Mutational analysis of a nanobody designed against a cytoplasmic protein from an Acidobacteriota bacterium

Target sequence: MAADPVEVDPKHYVVEFENDRVRVLRVKFGPHEKSVMHAHPEGISVSLTGRDMKFTLPNGRMRHLLGRAGDVVWYEAHEHLAENLSAQPYESIHIELKK

Starting nanobody (VHH) sequence: QVQLQESGGGLVQAGGSLRLSCAASGNTFRIYQMGWYRQAPGKERELVASIIRNGILDYADSVKGRFTISRDNAKNTVYLQMNSLKPEDTAVYYCAASLGGRSLFDITEGDPNAYWGQGTQVTVSS

Computed backbone of the complex, before any changes:
């Protein structure tokens, strides 16, 4: 079973809004902080800050995700551990789509 | 249908630089992820660097600090600047593009939404 970030990592993932169609998370990582492994359905991420993040996937594959405040990214459904590689806080709004 | 054309490969001495280009043509409006992959003799094709329209970048550990991927969305062209080249970088370099919303997963040959170039040879002599 895929781990729900709000349940397993509430420090970094807090529900901002939820209805029958979406769940909107406020995502905050302090400098160099890591999440636990968790899963998201497909959705959209909107960065509020610059982004210098590392995602580690279940098979050990790593993705280095650089971006700027205001970047909008579509994510396929995935499981990952996220790490803020920056000395600056990271914040984003993540919109999970419901079926 | 999308067509990809690589250019810029060649022979260079160790420590040198090359800049690869990959121009996309055809029905390019839905291209989201583009990337460079390479295949050395006797080895599997591996990711070198990838980029999406919104500036996500990914690099193989072996090229970090030496290679830079960039993209000109208006020209539907992706570039790979390769500096401090080593003999281990010798390979055929392939440009790849994927239609649709794929940000985290590599482009594969069997993906029906994926398009590949013919490859350009990069040879680094010691």
């Amino acid at each position: 079973m895929a781990a729900d970030p709000v349940e397993v990592d509430p420090k970094h993932y807090v529900v901002e809004f939820e209805n029958d169609r979406v769940r909107v998370l406020r995502v905050k990582f302090g400098p160099h902080e890591k999440s636990v492994m968790h899963a998201h359905p497909e959705g959209i991420s909107v960065s509020l800050t610059g982004r210098d993040m590392k995602f580690t996937l279940p098979n050990g594959r790593m993705r280095h995700l650089l971006g700027r405040a205001g970047d909008v990214v579509w994510y396929e459904a995935h499981e990952h551990l996220a790490e803020n590689l920056s000395a600056q806080p990271y914040e984003s709004i993540h919109i999970e789509l419901k079926k | 249908q999308v067509q990809l054309q690589e250019s810029g490969g060649g022979l260079v001495q160790a420590g040198g630089s090359l800049r690869l280009s990959c121009a996309a043509s055809g029905n390019t409006f839905r291209i989201y992820q583009m990337g460079w992959y390479r295949q050395a003799p006797g080895k599997e094709r591996e990711l070198v660097a990838s980029i999406i329209r919104n500036g996500i970048l990914d690099y193989a550990d072996s090229v970090k600090g030496r290679f830079t991927i960039s993209r000109d969305n208006a020209k539907n062209t992706v570039y790979l600047q390769m500096n401090s080249l080593k003999p281990e970088d010798t390979a055929v370099y392939y440009c790849a593009a994927s239609l649709g919303g794929r940000s985290l997963f590599d482009i594969t040959e069997g993906d029906p939404n994926a398009y590949w170039g013919q490859g350009t040879q990069v040879t680094v002599s010691s």

The site lay mainly on the target's strands, around Arg61 to Leu66 and Asp71 to His78, where charged and hydrophobic side chains sit close together. In the starting design, the binder's CDR2 rested Ile52 and Ile56 on target Val73. Its CDR3 placed Leu104 against target Phe55, Tyr75 and His78, while binder Asp58 and Asp106 each paired with target Arg61 and Arg63.

All structures were computed, and every outcome was judged from those models rather than measured. Residues are numbered sequentially along each chain, not by an antibody scheme. Each round mutated the parent sequence, meaning the best binder obtained up to that point.

Round 1. Y32I, S50G and L57D changed lightly engaged binder residues: Tyr32 in CDR1 grazed target Val73 and Trp74, while in CDR2 Ser50 brushed Arg63 and Leu57 brushed His64, Leu65 and Leu66. With these mutations in place, predicted binding was far weaker than for the parent sequence. No reliable pose emerged. A carboxylate beside the target's leucines may have been costly, but the three effects could not be separated.

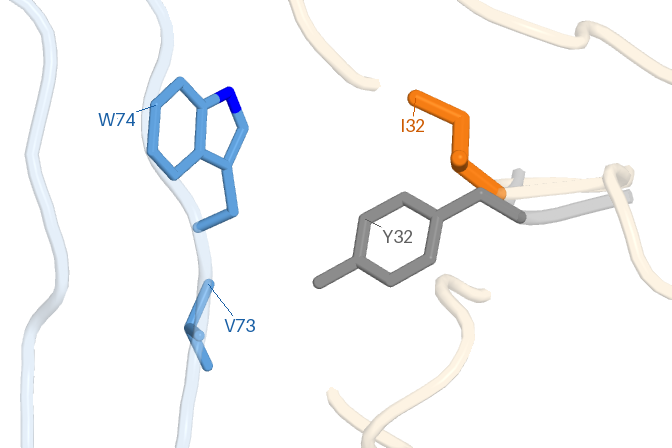
Y32I overlaid on the parent's pose near target Val73 and Trp74, with the old side chain gray, the new one orange and target residues blue. Here and below, any dashes link polar atoms that lie close in one sampled model; only those that persist from model to model count as bonds in the text.

Round 2. S103A removed a CDR3 hydroxyl. Binder Ser103 had hydrogen-bonded to the backbone of target Trp74, packed on Tyr75 and bonded through its own backbone to Glu76. Modelled in complex with the target, the variant appeared to be a stronger binder, and it became the parent sequence. Ala103 made a main-chain hydrogen bond with target Trp74. Binder Asn54 gained a backbone bond to target Arg68 and binder Leu57 settled on Leu66, although binder Phe105 left the target's Leu57. The hydroxyl seemed dispensable, and its removal may have let both loops seat better.

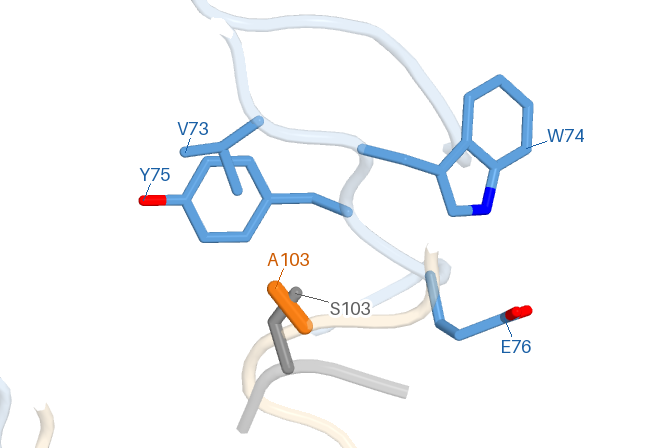
S103A beside target Val73, Trp74, Tyr75 and Glu76.

Round 3. L57A, D58F and G101A were combined. Binder Leu57 had packed on target Leu66 and paired with its backbone, Asp58 had formed a salt bridge with Arg63, and Gly101 in CDR3 had skimmed Trp74. Compared with the parent sequence, the binder showed a large loss of predicted affinity. It could not be placed with confidence. Trimming the leucine while adding a bulky ring next to it may have spoiled the fit of CDR2.

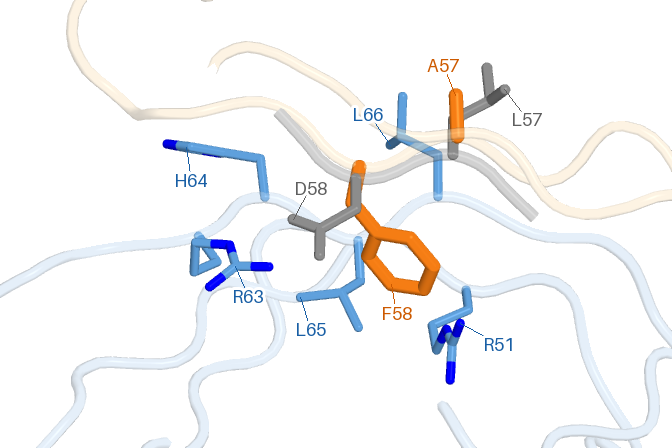
D58F and L57A overlaid on the parent's pose, near target Arg63, His64, Leu65 and Leu66.

Round 4. G55Y, L57I and D106A altered binder Gly55, a CDR2 residue at the edge of target Leu66 and Arg68, Leu57 on Leu66, and CDR3 Asp106, which bridged Arg61 and Arg63. Introducing them sharply lowered the computed affinity. The model gave no dependable complex. Loss of the charge pairing was one plausible cause, and loss of glycine's backbone freedom another.

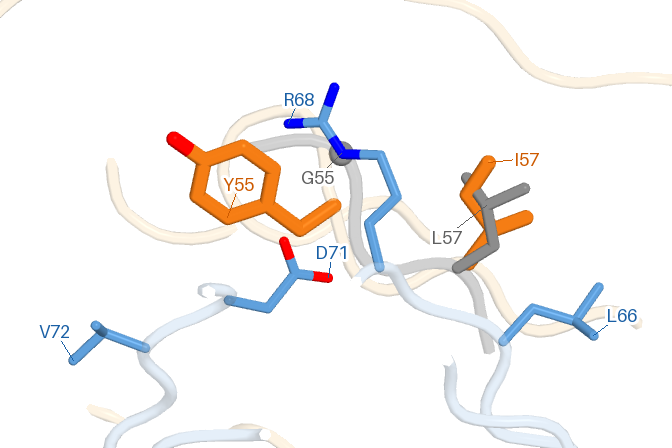
G55Y and L57I with target Leu66, Arg68, Asp71 and Val72.

Round 5. Y32R, I52P and G55S affected the binder's periphery, where Tyr32 lay loosely against target Val72 to Trp74, Ile52 against Val73, and Gly55 against Leu66 and Arg68. According to the model, the combination probably reduced affinity greatly. The pose became uncertain, and such slight contacts explained little. Proline, which restricts the backbone, may have distorted CDR2.

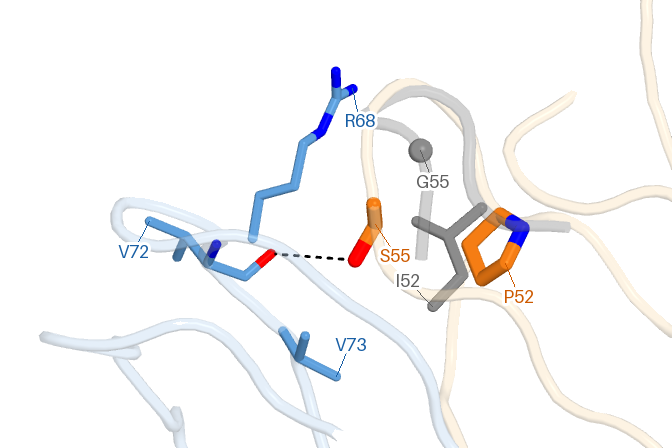
G55S and I52P near target Arg68, Val72 and Val73.

Round 6. G55N, L57M and A103N replaced binder Gly55, close to target Leu66 and Arg68, and two residues making main-chain bonds, Leu57 with target Leu66 and Ala103 with Trp74. This variant was predicted to be a much weaker binder than the parent sequence. No trustworthy pose was found. Side-chain changes need not break backbone bonds directly, so crowding or altered loop shape was a possible cause.

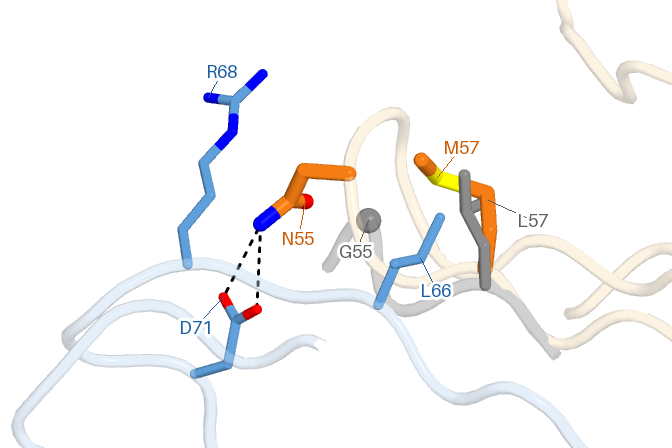
L57M and G55N beside target Leu66, Arg68 and Asp71.

Round 7. I56K, L57F and D106W changed binder Ile56, which packed on target Asp71 and Val73, Leu57 on Leu66, and Asp106, the partner of Arg61 and Arg63. With all three present, binding was computed to be far weaker. The binder's position was unresolved. Lysine may have suited the valine surface poorly, and tryptophan could not supply the aspartate's charge.

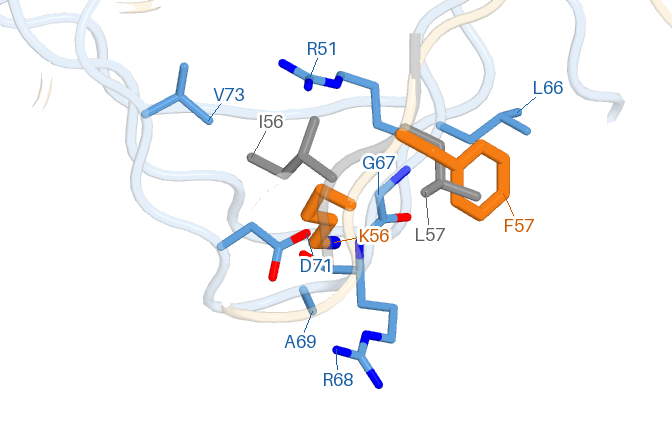
I56K and L57F overlaid on the parent's pose, near target Leu66, Asp71 and Val73.

Round 8. R102H was tested alone. Binder Arg102, in CDR3, had lain against target Trp74 and formed a salt bridge with Glu76. In the modelled complex, the variant seemed a weaker binder. It lacked a convincing pose. Histidine is shorter and mostly uncharged at neutral pH, so it probably could not take over the pairing with the glutamate.

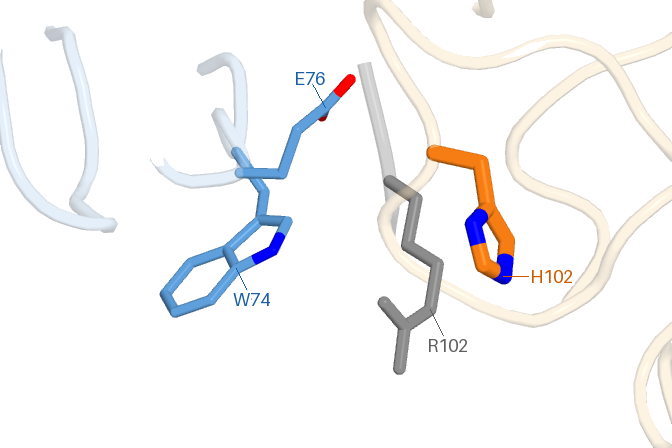
R102H with target Trp74 and Glu76.

Round 9. D58V, Y59L and G101Q were introduced together. Binder Asp58 had paired with target Arg63, and Gly101 had only grazed Trp74. Tyr59, in CDR2, had packed on target Leu66 and bonded to the backbone of His64. Relative to the parent sequence, the binder showed a large gain in predicted affinity, and all three mutations were carried forward. Val58 packed on target Arg63 and Leu65, Leu59 kept the tyrosine's contacts, and Gln101 remained marginal. Binder Glu109 and the Leu104 backbone engaged target Arg61, and Phe105 reached His78. Binder Asn54 lost its bond to target Arg68, and binder Asp61 its backbone bond to Met62 and packing on His64. Better hydrophobic matching to the target's leucines may have outweighed the lost salt bridge, although this round isolated no single mutation.

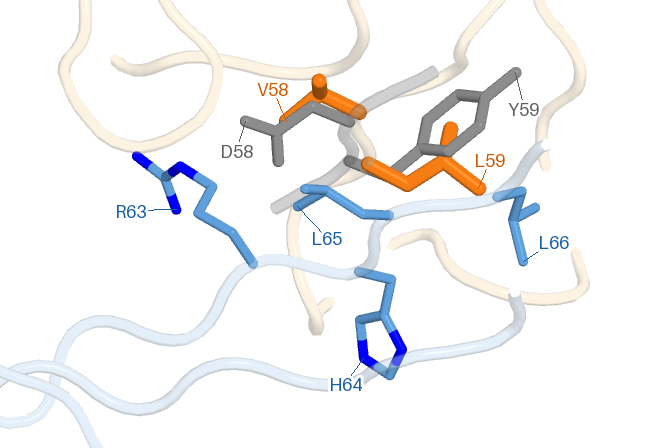
Y59L and D58V against target Arg63, His64, Leu65 and Leu66.

Round 10. L59S put a small polar residue in place of binder Leu59, which covered target Leu66 and paired with the His64 backbone. The mutation lowered predicted affinity steeply. Ser59 kept the backbone bond but no longer reached Leu66. Binder Val58 also left target Leu65, and the framework's Lys64 lost target Asp52 and Leu66. The leucine side chain thus appeared to support a wider cluster of contacts.

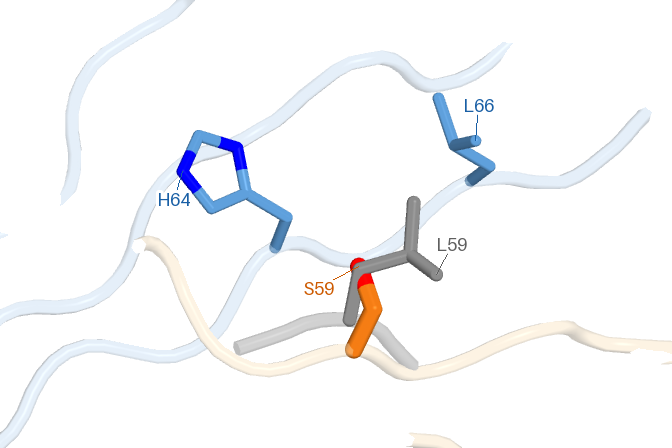
L59S beside target His64 and Leu66.

Round 11. F105E replaced the CDR3 ring that packed on target Glu76 and His78. By the model's estimate, it probably cut affinity severely. Binder Glu105 made a backbone bond to target Glu76 but brought two negative charges together and no longer packed on His78. Binder Leu104 and Glu109 both released target Arg61, and Val58 left Leu65. Repulsion and lost aromatic packing probably both contributed.

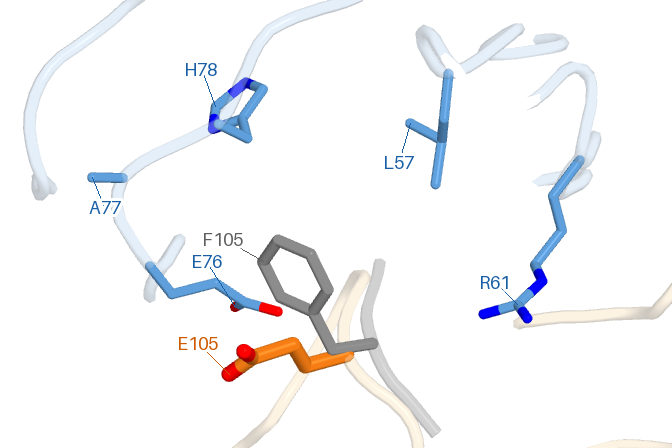
F105E near target Glu76, Ala77 and His78.

Round 12. G55V, I56H and L57F rewrote a stretch of CDR2 in which binder Gly55 skirted target Leu66, Ile56 packed on Asp71 and Val73, and Leu57 lay on Leu66. The variant was expected to bind much more weakly than the parent sequence. Val55 reached target Arg68, His56 bonded to Arg51 and packed on Leu65 and Val73, and Phe57 kept the leucine's contacts. These gains may not have offset the losses elsewhere, as binder Arg102 left target Glu76, Val58 left Leu65 and Lys64 left Leu66.

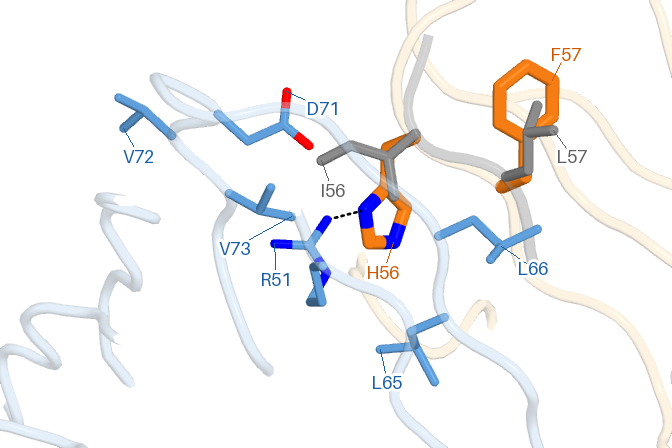
I56H and L57F with target Arg51, Leu65, Leu66 and Val73.

Round 13. L59Y restored the original tyrosine where binder Leu59 met target His64 and Leu66. With it in place, modelled binding was far weaker than for the parent sequence. Tyr59 made the same kinds of contact, but binder Leu57 came off target Leu66 and Leu104 lost its bond to Arg61. The larger ring may have unsettled neighbouring packing. This reversion indicated that Y59L had contributed to the gain in round 9.

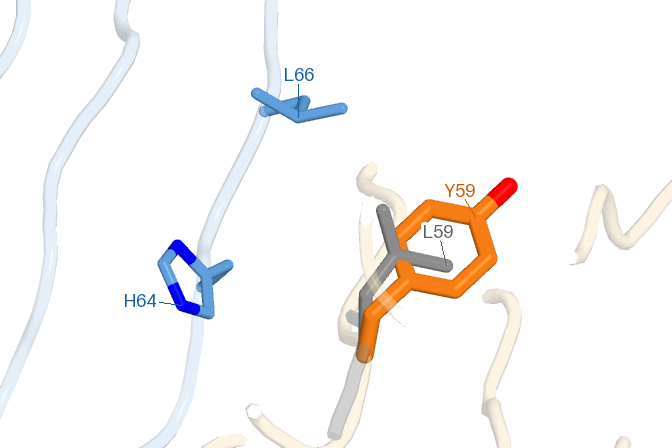
L59Y beside target His64 and Leu66.

Round 14. N54T, L57V and V58F changed binder Asn54 in CDR2, which just reached target Asp71, Leu57 on Leu66, and Val58 on Arg63 and Leu65. Modelled with the target, the variant looked a far weaker binder. Thr54 stayed peripheral and Val57 kept the leucine's contacts, but Phe58 packed only on Leu65. Binder Lys64 left target Leu66, and Leu104 released Arg61. The ring may have fitted poorly at position 58, though it was not tested alone.

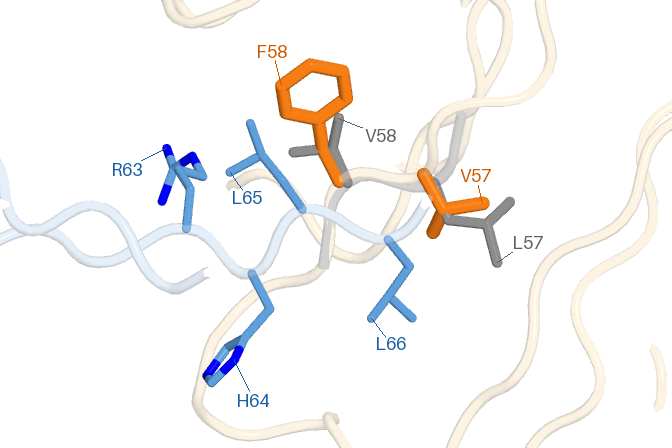
L57V and V58F against target Arg63, His64, Leu65 and Leu66.

Round 15. L59R placed a long, charged side chain where binder Leu59 had packed on target Leu66 and bonded to the His64 backbone. Against the parent sequence, it brought a large loss of computed affinity. Arg59 kept the backbone bond and added a hydrogen bond and packing with His64, but abandoned Leu66. As with serine, binder Val58 and Lys64 lost contacts, suggesting that polar bonding could not replace well-fitted hydrophobic packing here.

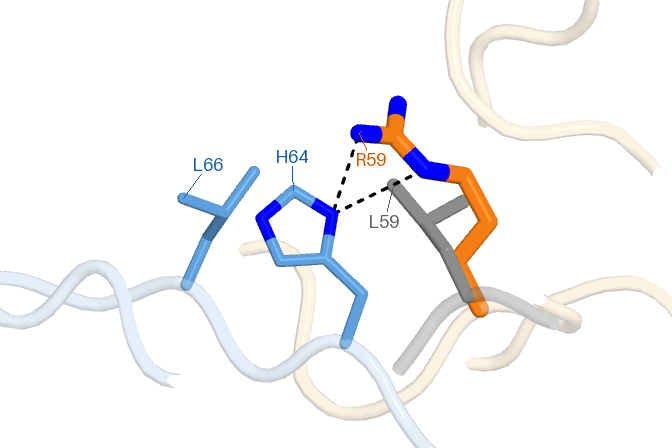
L59R with target His64 and Leu66.

Round 16. L59I, R102G and F105V altered binder Leu59 on target Leu66, Arg102 paired with Glu76, and Phe105 on Glu76 and His78. Together they greatly reduced predicted affinity. No credible pose remained. Removing both the charge and the ring around target Glu76 could have sufficed, so the effect of isoleucine was unclear.

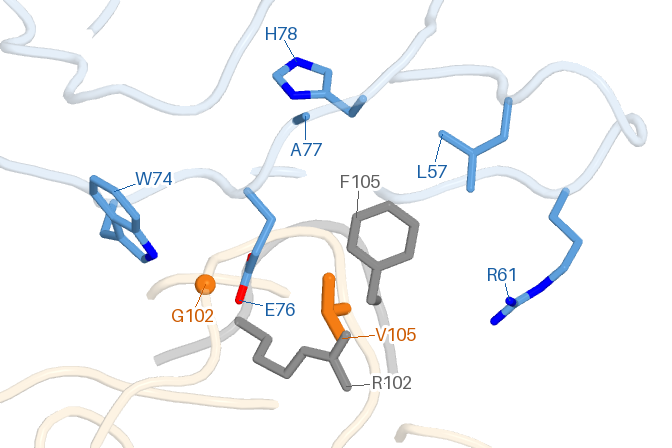
F105V and R102G near target Trp74, Glu76 and His78.

Round 17. I56R, L59K and F105N replaced three hydrophobic binder residues: Ile56 on target Asp71 and Val73, Leu59 on Leu66, and Phe105 on Glu76 and His78. The model suggested a steep fall in affinity. It could not settle on a complex, plausibly because charged and polar groups had displaced nonpolar packing in both loops.

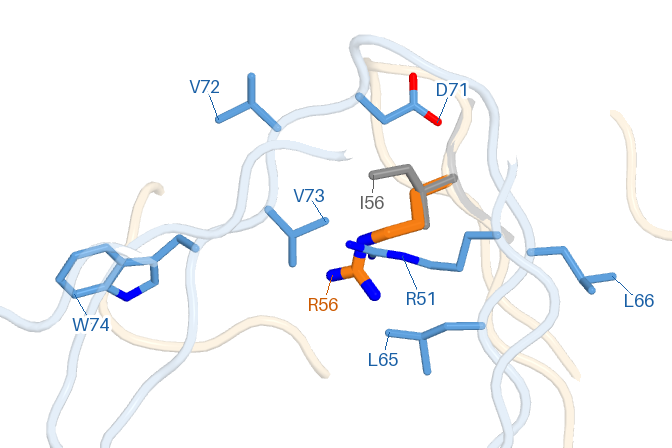
I56R overlaid on the parent's pose, near target Arg51, Leu65, Asp71 and Val73.

Round 18. L57Y, V58I and L59V changed the three binder residues running along target Arg63 to Leu66. The variant was predicted to bind far more weakly than the parent sequence. Tyr57 and Ile58 preserved their predecessors' contacts, but Val59 packed on target His64 instead of Leu66. Binder Lys64 also left Leu66, while Leu104 and Glu109 released Arg61. Valine may have been too short at position 59, although its effect was not isolated.

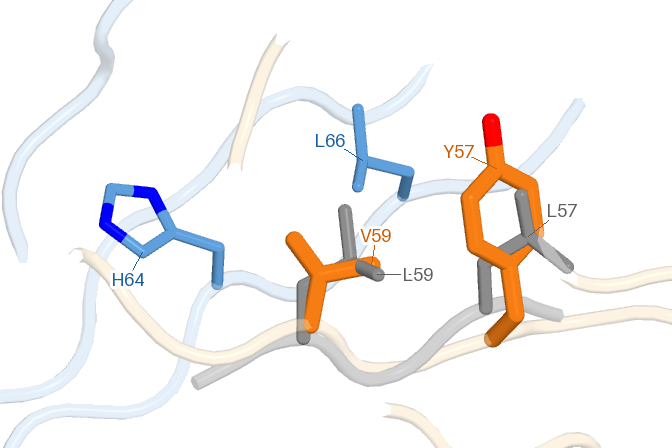
L59V and L57Y beside target His64 and Leu66.

The best design was that of round 9, carrying D58V, Y59L, G101Q and S103A. Its interface was modelled with confidence, and it was predicted to bind far more strongly than the starting nanobody.

Final sequence: QVQLQESGGGLVQAGGSLRLSCAASGNTFRIYQMGWYRQAPGKERELVASIIRNGILVLADSVKGRFTISRDNAKNTVYLQMNSLKPEDTAVYYCAASLGQRALFDITEGDPNAYWGQGTQVTVSS

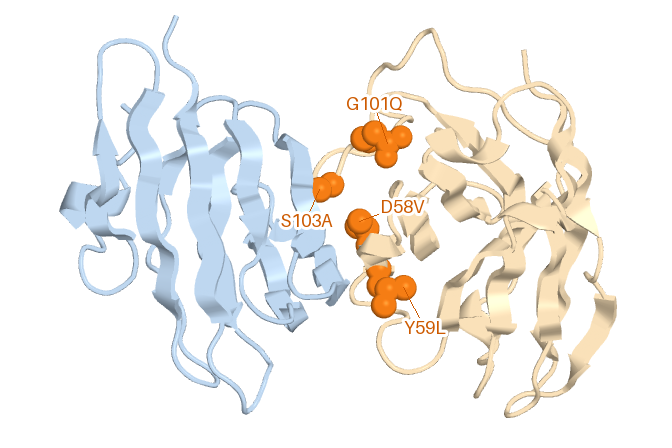
The whole final complex, with the target pale blue, the binder pale orange and the side chains differing from the start as orange spheres.

The predictions favoured a binder that paired its backbone with target His64 and Leu66, through positions 59 and 57, and covered the adjacent surface with aliphatic side chains. Leucine at 59 had the clearest support, outperforming serine, tyrosine and arginine in single substitutions. Binder Ile56, Leu57 and Val58 completed the patch over target Val73, Leu66 and Leu65, though they were only ever mutated in combinations. From the framework, Leu47 packed on target Arg63 and Lys64 paired with Asp52.

In CDR3, the models preferred arginine to histidine at 102, opposite target Glu76, alanine to serine at 103, and phenylalanine to glutamate at 105. Binder Leu104, never varied, packed on target Phe55, Tyr75 and His78, while the acidic Asp106 and Glu109 met Arg63 and Arg61. The predictions argued against polar or bulky residues at 59, negative charge beside target Glu76, and added contacts that came at the expense of packing on target Leu65 and Leu66.